Q: The target is an XRE-family helix-turn-helix domain from a Halobacteroidaceae DNA-binding transcriptional regulator: MLLKHRLKQLRTEKKLTQKELGDHLELTPATISFYEIGRRTPDYETLINISNYFDVSLDYLLGKTHIRNSQTAKYLKDLPSKIVNELSSEPENLNKLMQTIYVAKKNNIQIKGLVKVIESVINAIP

The starting minibinder is: MPFDGYTEEEIEEYYELLQEYFDELLEEAKEYEPGISEAREDELMEAAEELAAEENRRRIRRRRGQ

Structure prediction before any mutation:
């Protein structure tokens, strides 16, 4: 997956205009548009700024992984393999699940109960 | 473009239009201008953005019966 597709997806998810994103990253709207159609490539410092703004890894931005954030990827071992296998066909669902578990652990919510509920939903899918 | 209320197909159509308009403006500019600066490319992209947004909205209105 190319940088242009991931940048477009991330901006659209936050419902930002190119101008609004550019204001956060100190870039013009035209520069954002060039990145999103693949006619320009951000330099290394700009890539780091993008990764920090969206809280995603450089590896994700550059298409080397489907996992958005390596800090949350470590929770894959806390998930039942059946859930991981079912969600792996759509990596964004897996990313959402890992982020949800991260937030729950950060707020001292017992994950075992949440995993059981999720497992029940997955097992009900044909 | 914030794309609020747009379908995935409508968003993709915007980017197709943007790329087409930018290509057309760039090709025309190259016929009359030796060497296109980065600042000039930015101007062409800004124009393409306006054209693509206008055409995208027009097509959406027509499909939705407005």
């Amino acid at each position: 997956m190319l940088l242009k597709h991931r940048l477009k997806q991330l901006r659209t998810e936050k419902k930002l205009t190119q101008k609004e994103l550019g204001d956060h990253l100190e870039l013009t709207p035209a520069t954002i548009s060039f990145y999103e159609i693949g006619r320009r490539t951000p330099d290394y410092e700009t890539l780091i700024n993008i990764s920090n703004y969206f809280d995603v890894s450089l590896d994700y931005l550059l298409g080397k992984t489907h996992i958005r954030n390596s800090q949350t990827a470590k929770y894959l071992k806390d998930l039942p393999s059946k859930i991981v296998n079912e969600l792996s066909s759509e990596p964004e669902n897996l990313n959402k699940l890992m982020q949800t578990i991260y937030v729950a652990k950060k707020n001292n919510i017992q994950i075992k109960g949440l995993v059981k509920v999720i497992e029940s939903v997955i097992n009900a899918i044909p | 473009m914030p794309f609020d209320g747009y379908t995935e197909e409508e968003i993709e159509e915007y980017y197709e239009l943007l790329q087409e308009y930018f290509d057309e403006l760039l090709e025309e500019a190259k016929e009359y201008e030796p060497g296109i600066s980065e600042a000039r490319e930015d101007e062409l992209m800004e124009a393409a953005e306006e054209l693509a947004a206008e055409e995208n909205r027009r097509r959406i209105r027509r499909r939705r019966g407005q």

How does it sit?

A: All structures and binding effects here are computed, not measured. In the binder's first helix, Y15 lies against target K8 and E36 and hydrogen-bonds to R11 and E36, F22 meets target F34, and D23 pairs with target R39. In the second helix, E38, E41 and D42 form salt bridges with target R40, M45 covers target A30, S33 and F34, and E49 hydrogen-bonds to target S33. At the binder's N-terminus, the M1 backbone hydrogen-bonds to target R11 and Q18. This design begins as the current lead.

Q: What does the binder mutation D42→E do in round 1?

A: It is strongly disfavored by the calculation. D42 nestles against target A30 while pairing with R40, whereas the mutant has no reliable binding pose. Glutamate keeps the charge, so its extra length may be the problem.

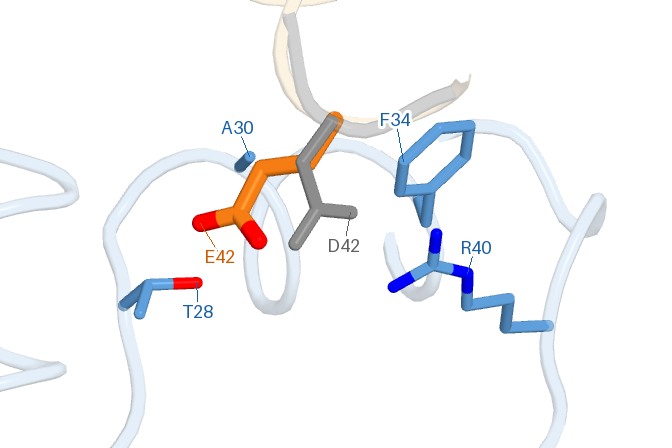
D42→E overlaid on the lead's pose near target A30 and R40, with the old side chain gray, the new one orange and target residues blue. Each close-up shows one of several predicted models, with close polar atoms joined by dashes; only those that persist from model to model count as bonds in the text.

Q: And E49→P in round 2?

A: Predicted affinity is much lower. Proline cannot keep the hydrogen bond to target S33, and the binder's placement becomes uncertain. Lacking a backbone NH, it probably also distorts the second helix.

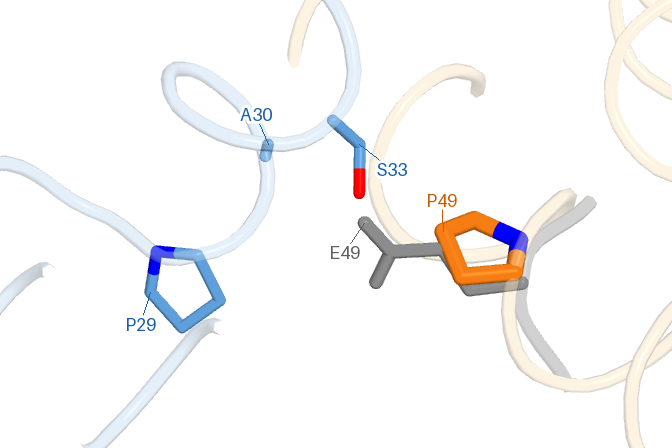
E49→P overlaid on the lead's pose near target P29, A30 and S33.

Q: What about Y15→Q in round 3?

A: It comes out far behind in the prediction, with no dependable pose. Glutamine can hydrogen-bond, but probably cannot replace a ring that rests on target K8 and E36 while reaching R11.

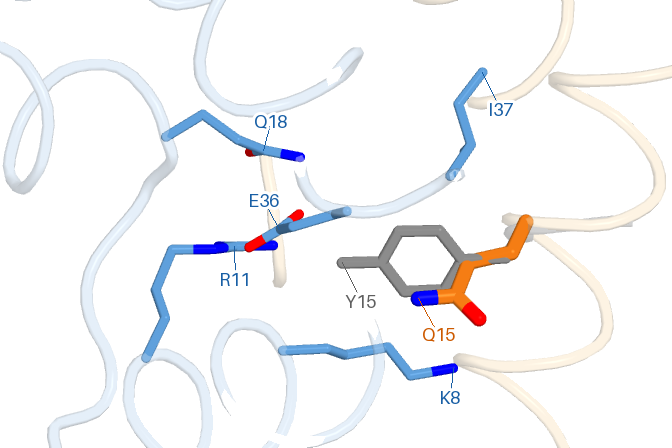
Y15→Q overlaid on the lead's pose near target K8, R11 and E36.

Q: Round 4 is E49→K. What happens?

A: The predicted effect is strongly negative. No trustworthy arrangement replaces the one with the bond to target S33. Lysine suits helices, so its positive charge may be at fault on this arginine-rich target face.

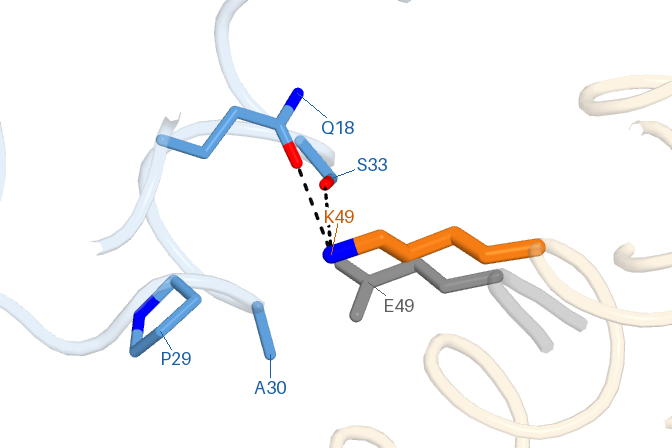
E49→K with target Q18, P29 and S33.

Q: How do E41→Y and D42→Y fare together in round 5?

A: They are predicted to be very damaging, and the docking is uncertain. Two acidic partners of target R40 become bulky, neutral rings, though their separate costs are unknown.

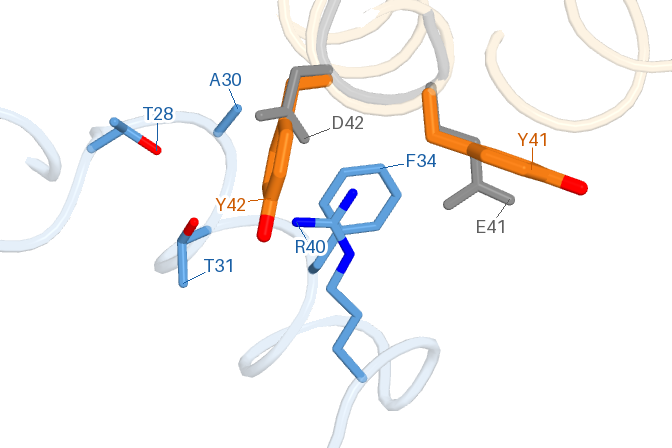
E41→Y and D42→Y overlaid on the lead's pose near target A30, F34 and R40.

Q: And D42→P in round 6?

A: The calculation heavily disfavors it and settles on no clear pose. Proline removes a charge that pairs with target R40 and likely strains the helix beside A30.

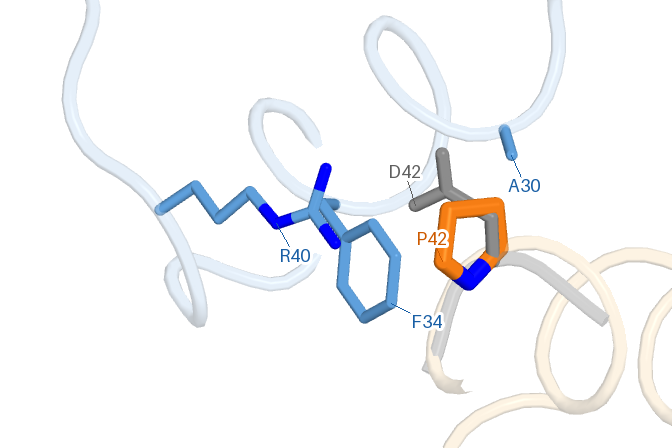
D42→P overlaid on the lead's pose near target A30, F34 and R40.

Q: What follows from E41→K with E46→V in round 7?

A: Predicted affinity is far lower, with no secure placement. E46 only grazes target A30, while E41 pairs with R40, which lysine should repel. The charge reversal is a plausible cause, but neither mutation is isolated.

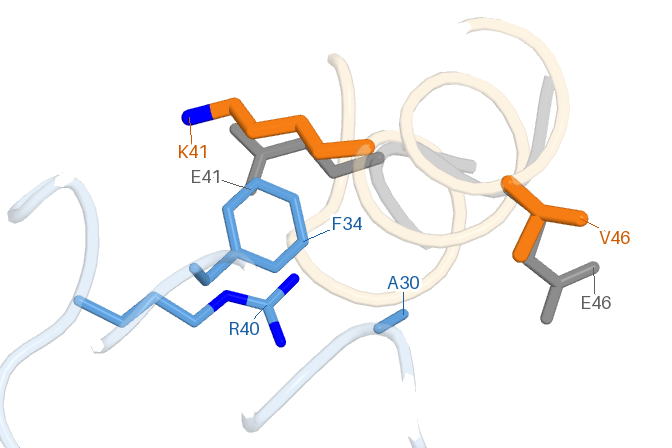
E41→K and E46→V overlaid on the lead's pose near target A30 and R40.

Q: Round 8 combines Y15→S and E49→H. How does that compare?

A: It comes out behind in the prediction, without a convincing pose. Serine is probably too small to span target K8, R11 and E36, and the partner of target S33 changes too. Why this costs less than Y15→Q alone is unexplained.

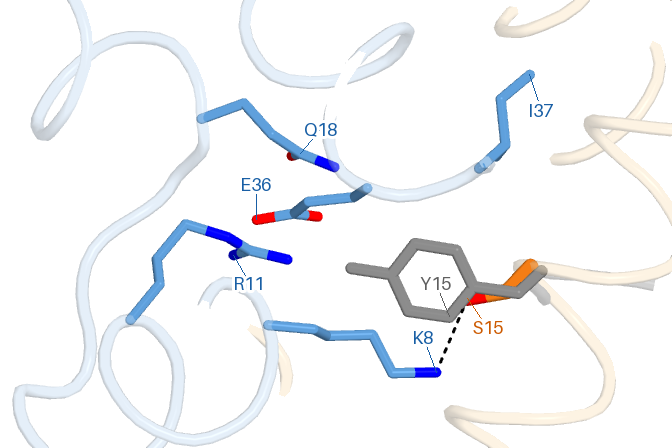
Y15→S with target K8, R11 and E36.

Q: What about E38→R in round 9?

A: It is predicted to be highly damaging. E38 lies along target R40 and forms a salt bridge with it. Arginine would bring like charges together, which may explain why no firm pose emerges.

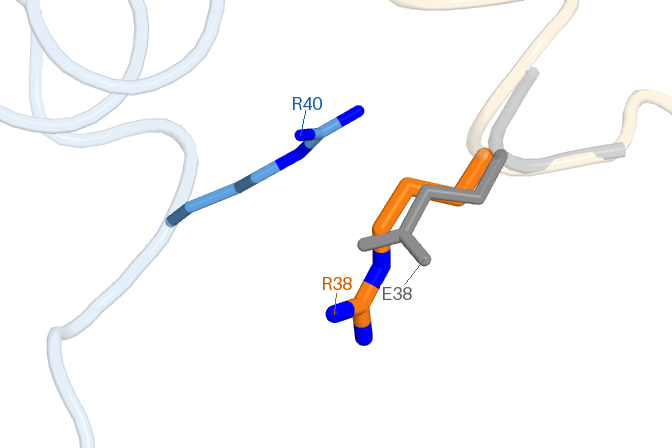
E38→R overlaid on the lead's pose near target R40.

Q: And D42→W in round 10?

A: The predicted effect is sharply negative, and the binding geometry is unresolved. Tryptophan has no charge for target R40 and probably crowds A30. Taken together, the replacements here suggest a need for both small size and acidity.

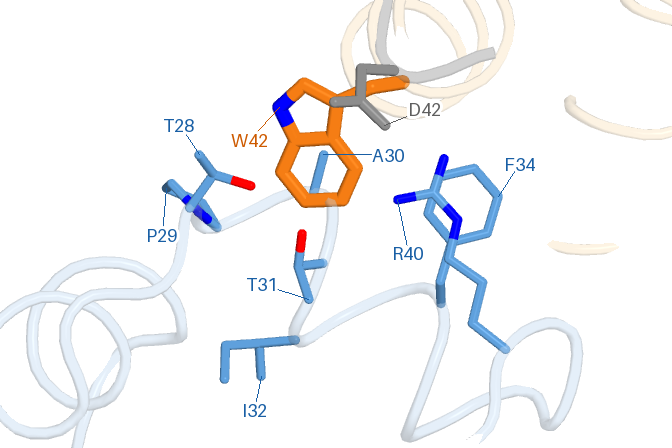
D42→W overlaid on the lead's pose near target A30, F34 and R40.

Q: Round 11 pairs Y15→D with L26→F. What is the result?

A: The pair is disfavored by the calculation and cannot be placed reliably. Aspartate discards the ring and could repel target E36. L26 has no consistent target contact, and its share is unknown. The starting design remains the current lead.

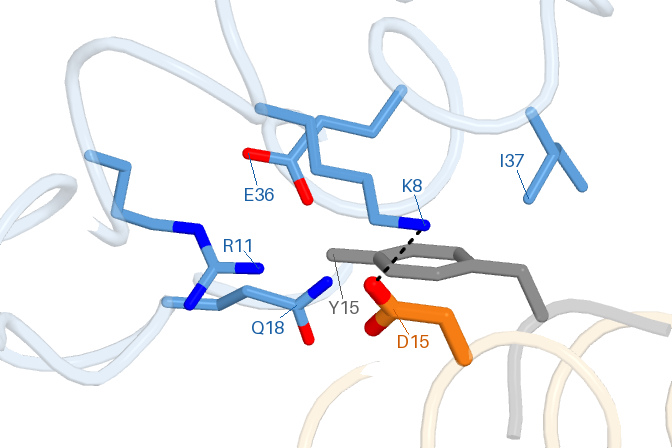
Y15→D with target K8, R11 and E36.

Q: What do P2→S and Q19→E do in round 12?

A: Predicted affinity is much higher, and both carry forward into the current lead. P2 rests on target T17, whereas S2 only skims K15, L16 and T17, but binder D4 now meets target K15. Q19 brushes target I37 and R39, while E19 sits firmly against I37. A more flexible terminus and an acid near R39 could each help, but the credit cannot be divided.

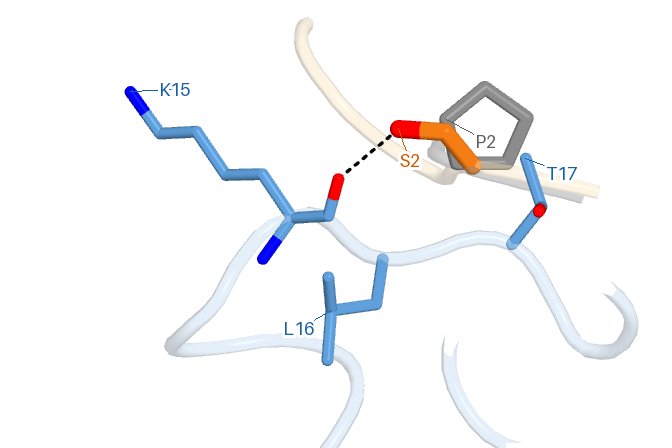
P2→S with target K15, L16 and T17.

Q: How about M45→F in round 13?

A: It comes out well behind the current lead in the prediction, with no credible pose. Flexible methionine fits across target A30, S33 and F34. Phenylalanine is also hydrophobic, but may be too wide and rigid.

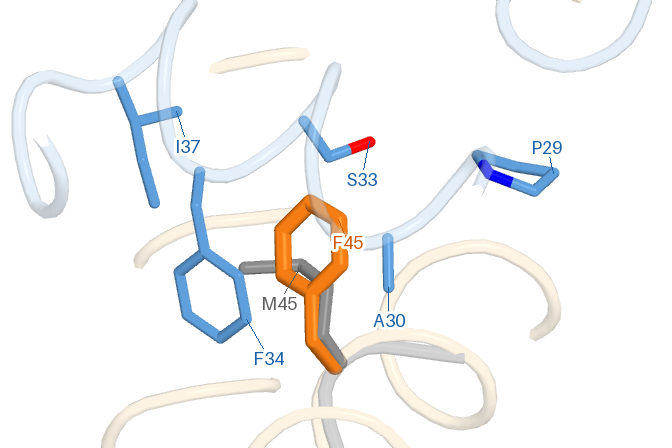
M45→F overlaid on the lead's pose near target A30, S33 and F34.

Q: And S2→H with F3→S in round 14?

A: The predicted effect is negative. Light touches give way to closer ones, H2 on target T17 and S3 on T12, and binder Y15 gains a hydrogen bond to target Q18. However, D4 loses its packing on target K15, as does Y15 on E36. Those losses may outweigh the gains.

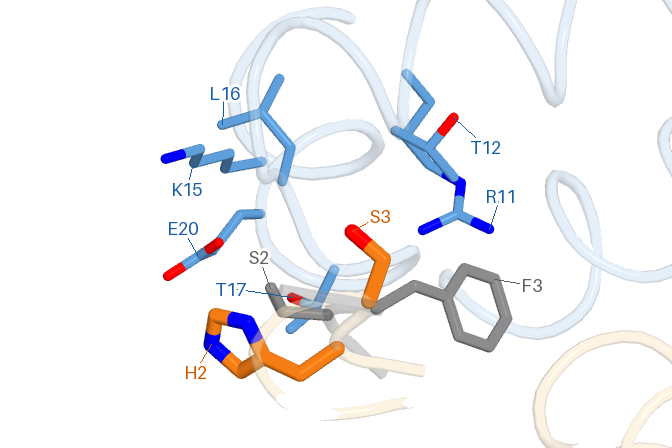
S2→H and F3→S with target T12, K15 and T17.

Q: What does E46→L do in round 15?

A: It is predicted to be advantageous and joins the current lead. Glutamate scarcely reaches target A30, whereas leucine settles against it. A nonpolar, helix-friendly side chain probably suits that methyl group better.

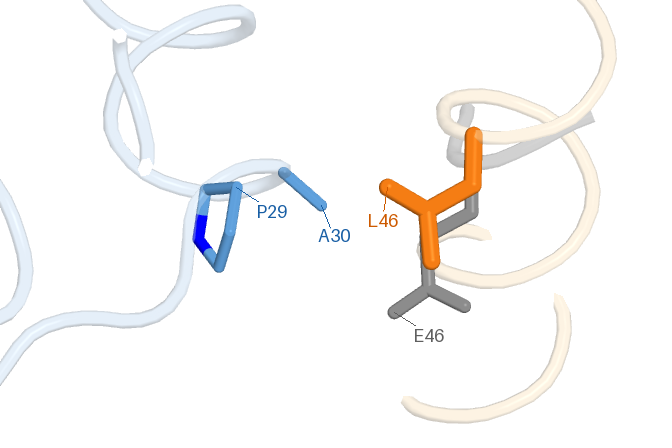
E46→L with target P29 and A30.

Q: And E19→L in round 16?

A: Predicted affinity is lower, so E19 stays. In the current lead it rests on target I37 and forms a salt bridge with R39, while leucine only grazes both. Binder L18 and M45 gain contact with I37, apparently too little to make up for the lost charge pair.

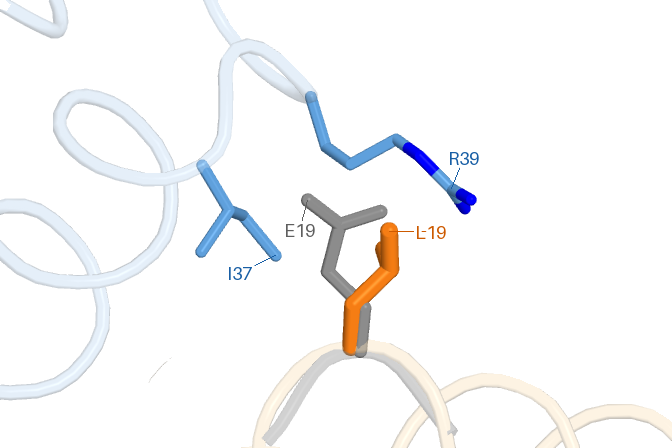
E19→L with target I37 and R39.

Q: What about E49→M in round 17?

A: It is favored by the calculation and enters the current lead. The hydrogen bond to target S33 gives way to packing across Q18, P29 and S33, and binder S2 closes against target K15. That bond is therefore dispensable, and a flexible, neutral chain seems to fit better than glutamate, proline or lysine.

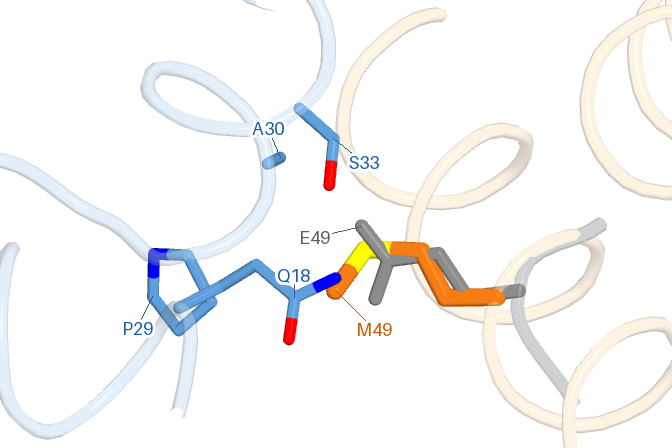
E49→M with target Q18, P29 and S33.

Q: Which design is best overall?

A: The one carrying P2→S, Q19→E, E46→L and E49→M, which has a confidently modelled interface and comes out far ahead of the start in the prediction: MSFDGYTEEEIEEYYELLEEYFDELLEEAKEYEPGISEAREDELMLAAMELAAEENRRRIRRRRGQ

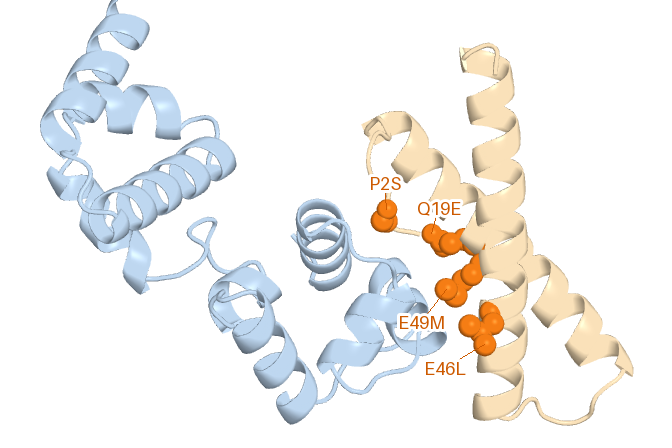
The final complex, with the target pale blue, the binder pale orange and side chains that differ from the start as orange spheres.

Q: What does this target want from a binder?

A: The predictions favor acids facing its arginines: binder E38, E41 and specifically aspartate at 42 around target R40, with E19 and D23 at target R39. They favor flexible or aliphatic nonpolar side chains, binder M45, L46 and M49, over the patch formed by target P29, A30, S33 and F34, with binder F22 alongside. Tyrosine at binder position 15 is preferred for combining packing and hydrogen bonds around target K8, R11 and E36. At the edge, the best model has binder S2 and D4 against target K15, and the M1 backbone and Y14 bonding to target Q18.

The calculations argue against positive charges near target R40 or at binder position 49, proline within the second helix, larger side chains at 42, phenylalanine at 45, and trading away the ring at 15 or the acid at 19.